# Mutating a minibinder against a Paenibacillus HEAT repeat protein

The target is a HEAT repeat domain-containing protein from Paenibacillus.

Target sequence: MDLMHLEQALVSGSQDEASAAISEVSRCNNKEVALILIYHLKNTENKILRNEIALALSDIRDPAAVEPIIDLLKNPKTLGSRGSLLYALRPFDYSSHLELLIDFVINGNFEVRHEANYLLQQLDIRIPENLINKIKKSIDDYEDRIDLLLETLSQFENEK

Starting minibinder: MRELVKFDDNVESQEYRVATPSGKEFLVVLRRKGDDIIADVFDASDLSRPVRTVRNEGSDGEVFIVVNAEDDDVDVLQ

Here is the predicted structure of the unmutated complex.
Amino acid sequence: MDLMHLEQALVSGSQDEASAAISEVSRCNNKEVALILIYHLKNTENKILRNEIALALSDIRDPAAVEPIIDLLKNPKTLGSRGSLLYALRPFDYSSHLELLIDFVINGNFEVRHEANYLLQQLDIRIPENLINKIKKSIDDYEDRIDLLLETLSQFENEK
Amino acid sequence: MRELVKFDDNVESQEYRVATPSGKEFLVVLRRKGDDIIADVFDASDLSRPVRTVRNEGSDGEVFIVVNAEDDDVDVLQ
Repeated sequence: MDLMHLEQALVSGSQDEASAAISEVSRCNNKEVALILIYHLKNTENKILRNEIALALSDIRDPAAVEPIIDLLKNPKTLGSRGSLLYALRPFDYSSHLELLIDFVINGNFEVRHEANYLLQQLDIRIPENLINKIKKSIDDYEDRIDLLLETLSQFENEK
Repeated sequence: MRELVKFDDNVESQEYRVATPSGKEFLVVLRRKGDDIIADVFDASDLSRPVRTVRNEGSDGEVFIVVNAEDDDVDVLQ
């Protein structure tokens, strides 16, 4: 494995070249590889490359990847491309980020809320009462929204 | 294991056959629906209904097909 080749592929390679280099290094447990990948995870503007790096760090299982992935999940620039980032958390200890995952179940798009729910289901912990109440409040809010939408729809569907 | 794939918007669907390390085989079928990519994942031994359906919302057509060796299943991510 050539760390210079990895760096060159990440900086200036085609998508195929970067993907191949990332796949090659995903098979090894090397701290220098993980440091290079975390640097580019944080700094790339290419959302496809960013997500592939996160998945590679997940395969490597270096726990230093956890907080950088969490920081990306909180960053608005990752809206619409968070499924891979959430999936990448699966082998790690993400139990300190319970409220973030619950917020994703409440407000996320299809991919985000389903993957966040999967992560929550894998935890063997009790959910704090304040977060249970947050979920219950959100259910009430969605029920009110559904009721209003049904009322709005009936205004426009004139079926007697 | 993961593979980046790109949906060709000139076709109705694209199919991928994927095997897990245990030898279990899946069929992944991608379709465009509006701005979204719909991914149906089938156990290759039973194509009557998918074991997973994923909506990759607002997709430009690039998604990762990932194999989870621990769960012995397949997912589709952006």

All structures here were computed rather than measured, so every effect on binding is a prediction.

## E62K

The E62K mutant ranked about the same as the starting design and was set aside. E62, on the binder's sixth strand, lay against the target's I48, and lysine did likewise. Both side chains have a nonpolar stem, which probably mattered more to this contact than the charge at the tip.

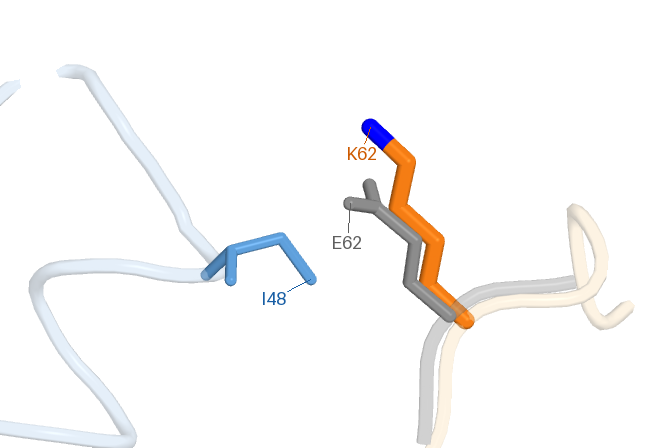
E62K beside the target's I48, with the old side chain in gray, the new one in orange and the target in blue. Throughout, dashed lines are the polar contacts of just the one model drawn; a bond that most other predictions lack is treated as absent in the text.

## R55I

Predicted affinity was essentially unchanged by R55I, which was not kept. On the fifth strand, R55 rested on the target's F110 but also brought its positive charge near the target's R113. Isoleucine preserved the F110 contact without that charge, and the binder's F64 picked up the target's I48. The apparent repulsion may therefore have cost little.

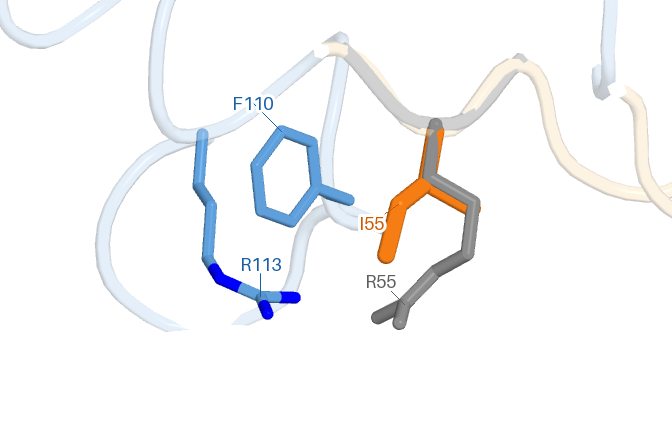
R55I with the target's F110 and R113.

## Q78F

With Q78F, the modelled interface deteriorated sharply, and the mutant was discarded. The binder's last residue, Q78, hydrogen-bonded through its side chain to the backbone of the target's G80, and through its own backbone to G83, S84 and E111. Phenylalanine packed against E111 and held the bonds to S84 and E111, but lost those to G80 and G83.

Elsewhere, the binder's R2 let go of the target's S26 and E52, and new contacts from the binder's V54 and D75 did not compensate. A bulky ring with no polar group seems poorly suited to this hydrogen-bonding site.

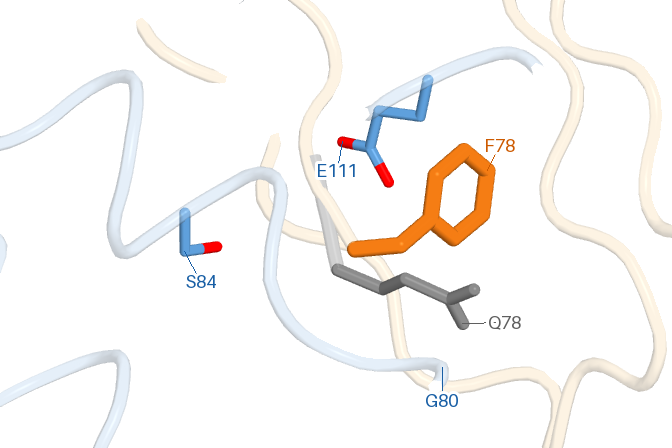
Q78F with the target's G80, S84 and E111.

## R2M

R2M ranked far worse than the starting design and was rejected. On the first strand, R2 formed salt bridges with the target's E52 and D59, hydrogen-bonded to S26, and lay along E52, L55 and A56. Methionine is also long and flexible, but it has no charge to offer an acidic patch. The mutant could not be placed reliably on the target, suggesting that arginine helped set the binder's position.

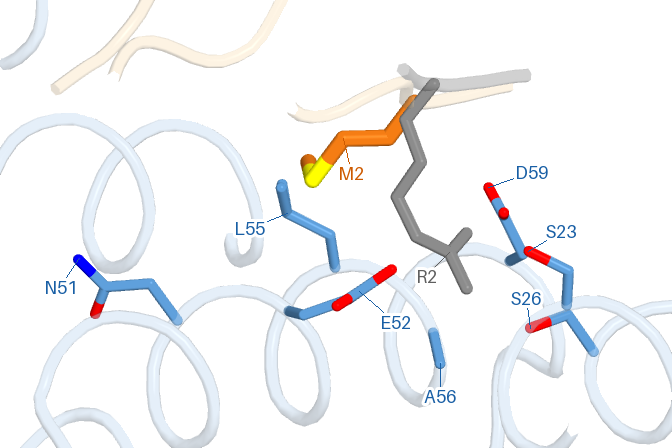
R2M laid onto the earlier design's pose, with the target's S23, S26, N51, E52, L55, A56 and D59.

## D71E

Lengthening a loop residue with D71E left the modelled interaction about as strong as before, so aspartate stayed. D71 made a salt bridge with the target's R90 and a hydrogen bond with Y118. Glutamate retained only the hydrogen bond, and the binder's F64 slipped off the target's N51. This particular salt bridge appeared dispensable.

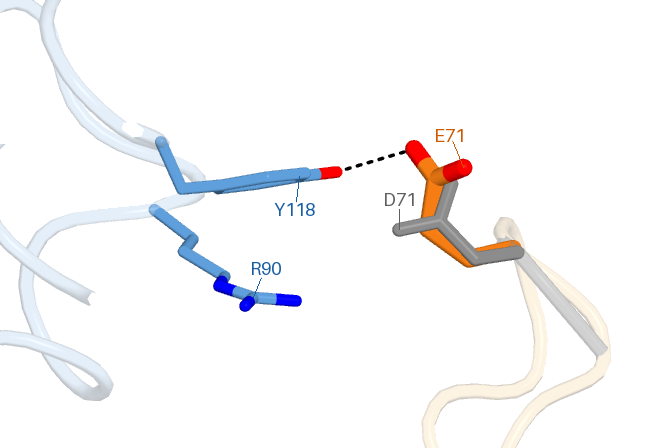
D71E with the target's R90 and Y118.

## N56L

N56L was predicted to boost binding, and this mutant became the best design so far. On the fifth strand, N56 had hydrogen-bonded to the target's E111, whereas leucine packed against it. Glutamate has nonpolar carbons below its charged end, and covering them may be worth more than a hydrogen bond that must compete with water.

The binder's seventh strand adjusted too: D75 settled against the target's Y87 and was no longer near the like-charged E115, while L77 left the target's G83. The salt bridge from the binder's D71 to the target's R90 also disappeared, so the benefit may not have been purely local.

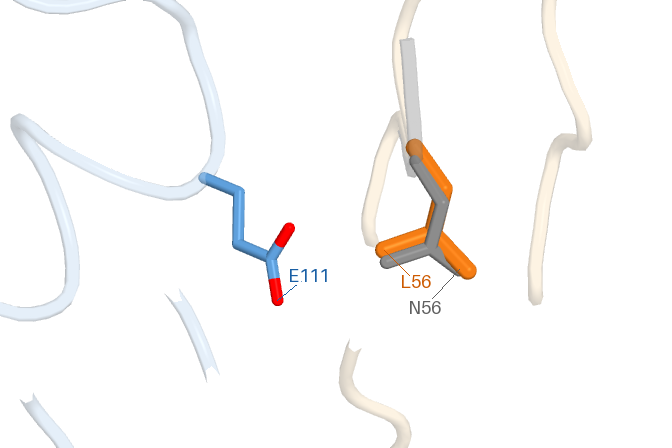
N56L with the target's E111.

## V54I

Adding V54I to the N56L design made no appreciable difference to its ranking, and the mutation was dropped. V54, on the fifth strand, only grazed the target's F110, and isoleucine's extra carbon made that contact no firmer. The binder's D75 also returned to the vicinity of the target's like-charged E115.

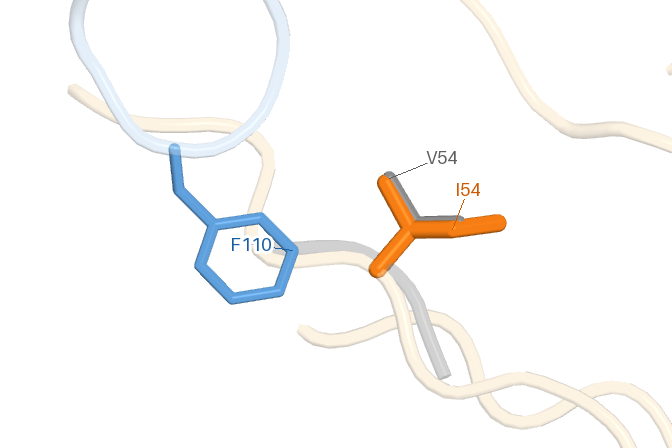
V54I with the target's F110.

## L4N

Predicted affinity was lower with L4N, so leucine was retained. L4, on the first strand, nestled against the target's Q15 and I48. Asparagine lost Q15 and merely brushed I48. Although the two side chains are similar in size, a polar amide is probably a poor partner for isoleucine's hydrocarbon surface.

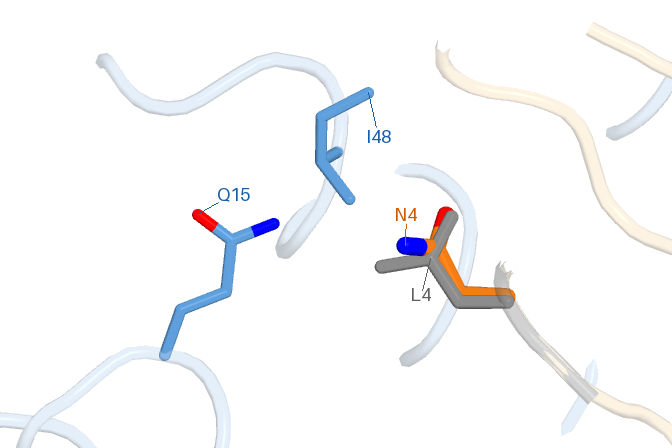
L4N with the target's Q15 and I48.

## R2M again

On the N56L background, R2M made the modelled interaction much weaker and was not adopted. Methionine packed against the target's E52 and L55, but arginine's hydrogen bond to S26, salt bridge to D59 and contact with A56 were gone. The binder's L4 also lost the target's Q15, and new contacts from the binder's E57 and D75 did not make up the difference. Both R2M results suggest that packing alone cannot replace arginine's charged, hydrogen-bonding head.

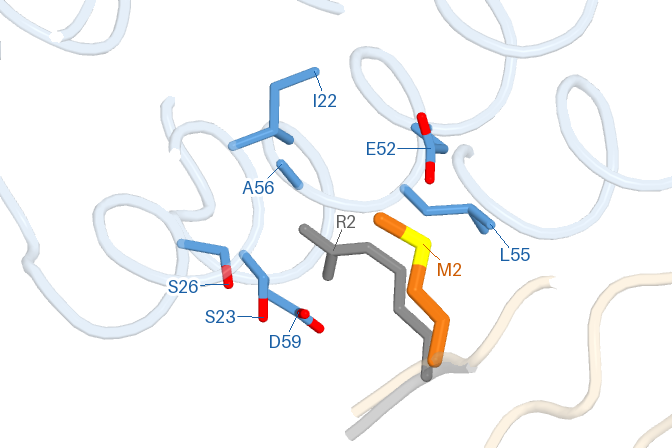
R2M with the target's I22, S23, S26, E52, L55, A56 and D59.

## F64L

The F64L mutant ranked far below the best design so far and was discarded. From the sixth strand, the ring of F64 covered the target's N51, E52 and L55. With leucine the binder shifted, and position 64 met L55, S84 and Y87 instead.

The binder's R2 left the target's S26 and A56 for Y87, its L4 traded Q15 for L55, and its K6 found a salt bridge with the target's D16. The broad, flat ring probably held the binder in register in a way that a smaller hydrophobic group could not.

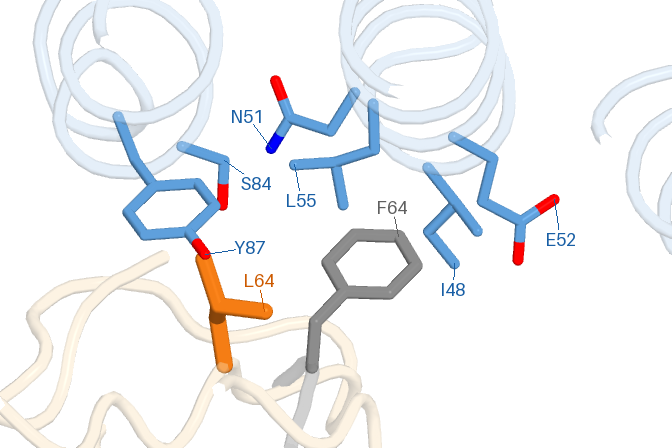
F64L with the target's I48, N51, E52, L55, S84 and Y87.

## D75Y

The modelled interface improved with D75Y, making N56L+D75Y the best design so far. D75, on the seventh strand, touched the target's Y87 and formed a salt bridge with R90. Tyrosine packed against both and hydrogen-bonded to R90. An aromatic ring can lie along either a tyrosine or an arginine, which plausibly suited this pair better than a small acid did.

The target's R90 still had a charged partner, because the binder's D71 regained its salt bridge. The binder's V54 also closed onto the target's F110.

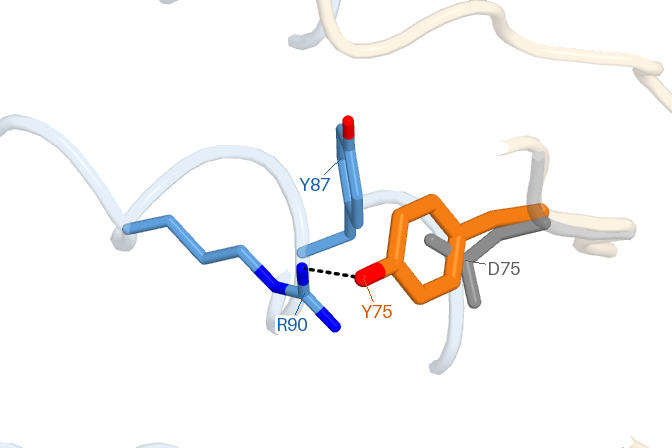
D75Y with the target's Y87 and R90.

## E70Q

E70Q ranked level with N56L+D75Y and was not carried forward. In the binder's loop, E70 formed a salt bridge with the target's R61, which neutral glutamine scarcely reached. The binder's F64 also lost the target's I48. Neither loss mattered much in the prediction, perhaps because both contacts were peripheral.

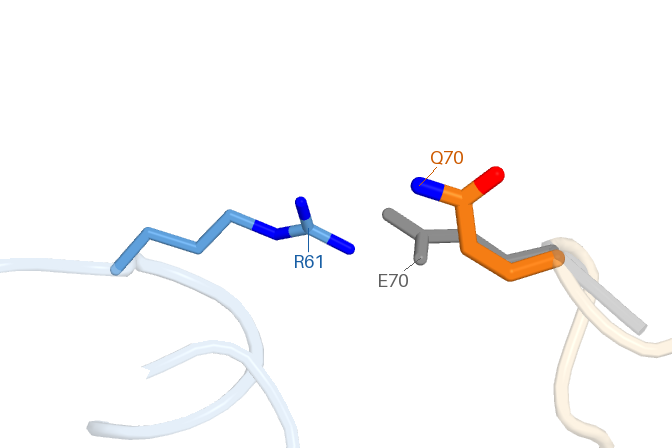
E70Q with the target's R61.

## E70R

Reversing the same charge with E70R also left predicted affinity about where it was, so glutamate remained. The salt bridge gave way to a positive charge near the target's R61, and the binder's F64 again lost the target's I48. Acidic, neutral and basic residues had now fared alike here, showing that a visible salt bridge need not count for much in a model.

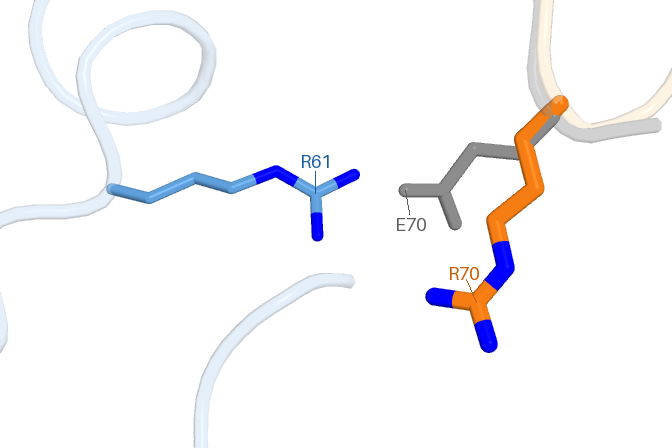
E70R with the target's R61.

## E62R

The modelled interaction was neither stronger nor weaker with E62R, which was set aside. Arginine leaned on the target's I48, as glutamate and lysine had. The binder's V54 lost the target's F110, and its F64 lost I48 and N51, without evident cost. This again suggested that a long side chain of either charge would serve at position 62.

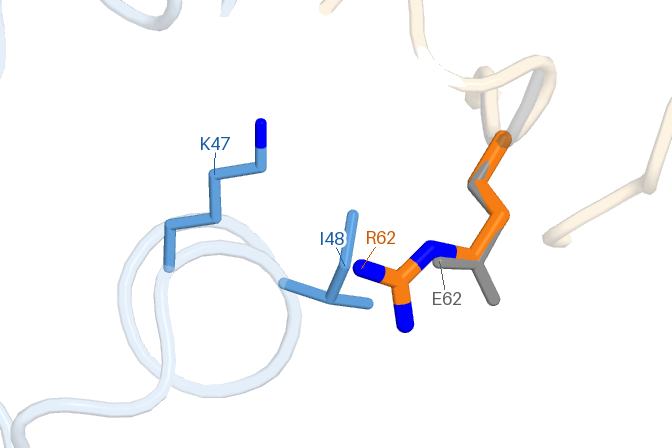
E62R with the target's K47 and I48.

## L77D

L77D was predicted to diminish binding greatly and was rejected. On the seventh strand, L77 packed against the target's S84 and Y87. With aspartate, the model gave no trustworthy arrangement of the complex, so the new contacts could not be read. A short acid would plausibly cover Y87 poorly while bringing negative charge toward the target's E111 and E115.

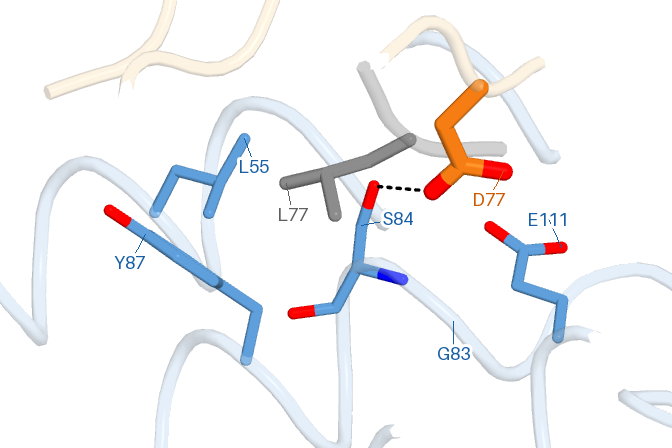
L77D with the target's L55, G83, S84, Y87 and E111.

## L77K

The L77K mutant ranked on a par with the best design so far, and leucine stayed. Lysine maintained the packing on the target's S84 and Y87, added G83, and formed a salt bridge with E115, though its charge also came near R90.

The binder's M1 gained a backbone hydrogen bond to the target's D59, while R2 lost its packing on E52 and Q78 its bond to G80. These gains and losses may have cancelled. Charge in itself was evidently tolerated at position 77.

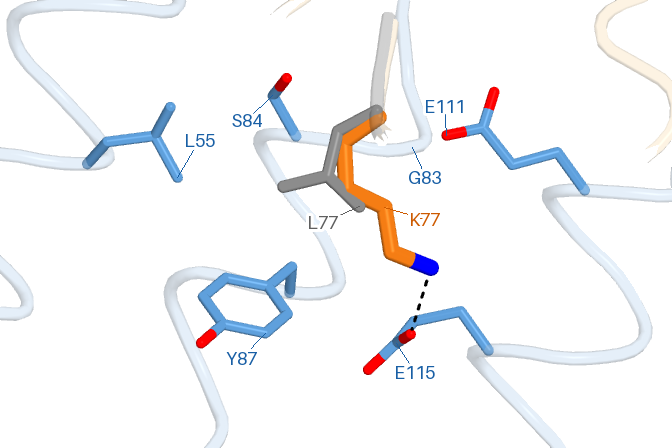
L77K with the target's L55, G83, S84, Y87, E111 and E115.

## L77H

With L77H, the modelled interface held steady overall, and the mutation was not kept. Histidine preserved leucine's contacts with the target's S84 and Y87, also packed on G83 and E115, and hydrogen-bonded to E111 and E115. The binder's M1 again bonded to the target's D59, while V54 lost F110.

The contacts do not explain why the extra bonds brought no advantage. Across the variants, this position seemed to need enough side chain to cover S84 and Y87, without a negative charge.

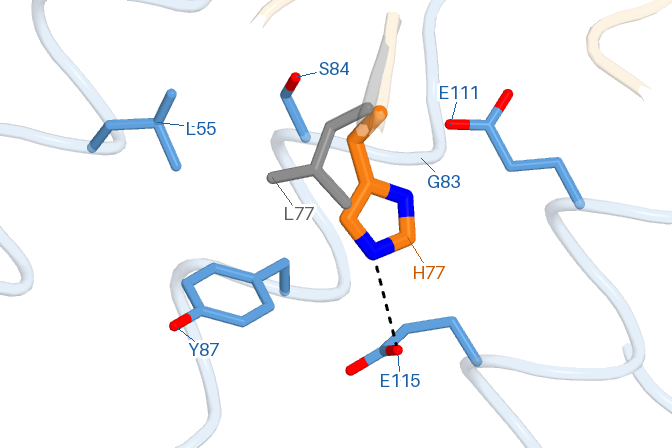
L77H with the target's L55, G83, S84, Y87, E111 and E115.

## E57D

Shortening E57 to aspartate gave a lower predicted affinity, so E57D was dropped. From the fifth strand, glutamate lay against the target's N109 and hydrogen-bonded to the backbone of F110. Aspartate made no consistent contact with the target.

The binder's Q78 also lost its hydrogen bonds to the backbone of the target's G80, G83 and S84, gaining one to N51. Since the charge was unchanged, reach was the likely problem.

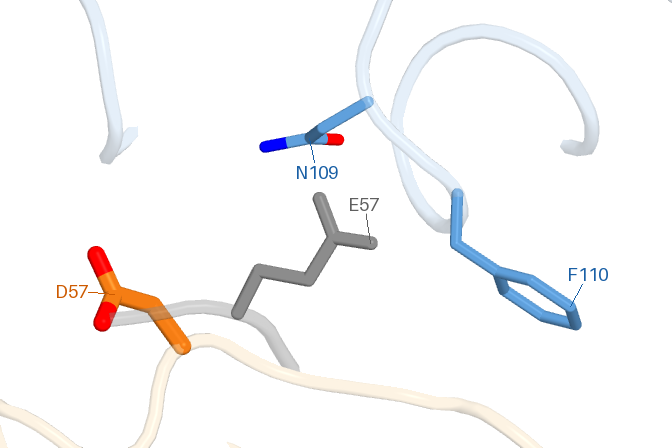
E57D with the target's N109 and F110.

## L56T

L56T ranked worse than the best design so far and was not retained. Leucine packed on the target's E111, while the shorter threonine hardly met it. The neighbouring binder residues V54 and E57 lost their packing and hydrogen bond, respectively, with the target's F110, and the binder's F64 lost I48. With both asparagine and threonine ranking below leucine, a larger nonpolar surface seemed to be what helped here.

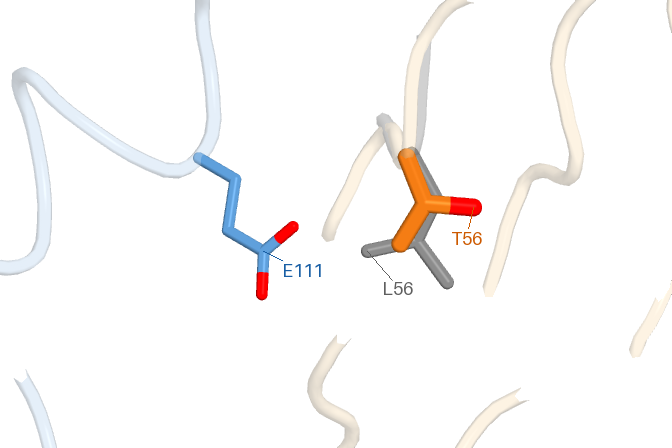
L56T with the target's E111.

## The final design

The best design overall was N56L+D75Y. It ranked far better than the starting design, and its interface was predicted with confidence.

Final sequence: MRELVKFDDNVESQEYRVATPSGKEFLVVLRRKGDDIIADVFDASDLSRPVRTVRLEGSDGEVFIVVNAEDDDVYVLQ

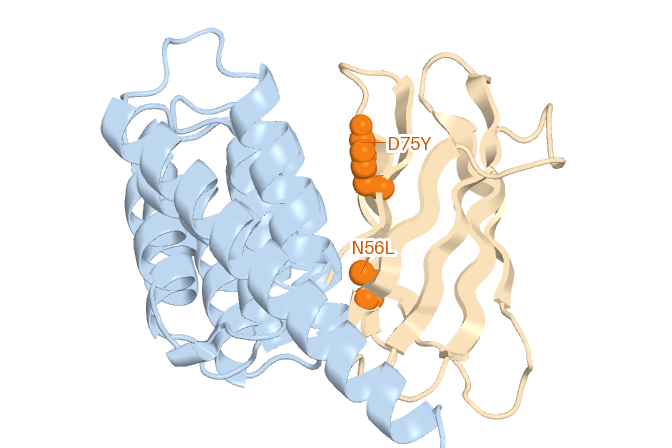
The whole final complex, with the target in pale blue, the binder in pale orange and the N56L and D75Y side chains as orange spheres.

## What this target wants from a binder

The predictions favor arginine at binder position 2, facing the target's S26 and acidic E52 and D59, and phenylalanine at 64, spread over N51, E52 and L55. They also favor glutamine at 78, hydrogen-bonded into the target's backbone around G80 to S84. The replacements tried at these positions all carried large predicted penalties, including the seemingly mild F64L.

Around those anchors, the models prefer leucine at binder position 4 against the target's Q15 and I48, leucine at 56 against E111, and the full length of glutamate at 57 to reach N109 and F110. Tyrosine at 75 suits the target's Y87 and R90. Position 77 accepts leucine, lysine or histidine over the target's S84 and Y87.

The predictions argue against aspartate at 77, small polar residues at 4 and 56, and a shorter acid at 57. Binder positions 54, 55, 62, 70 and 71 were indifferent to the substitutions tried. On this target, the modelled gains came from giving larger leucine and tyrosine side chains a surface to pack on while leaving the anchors intact.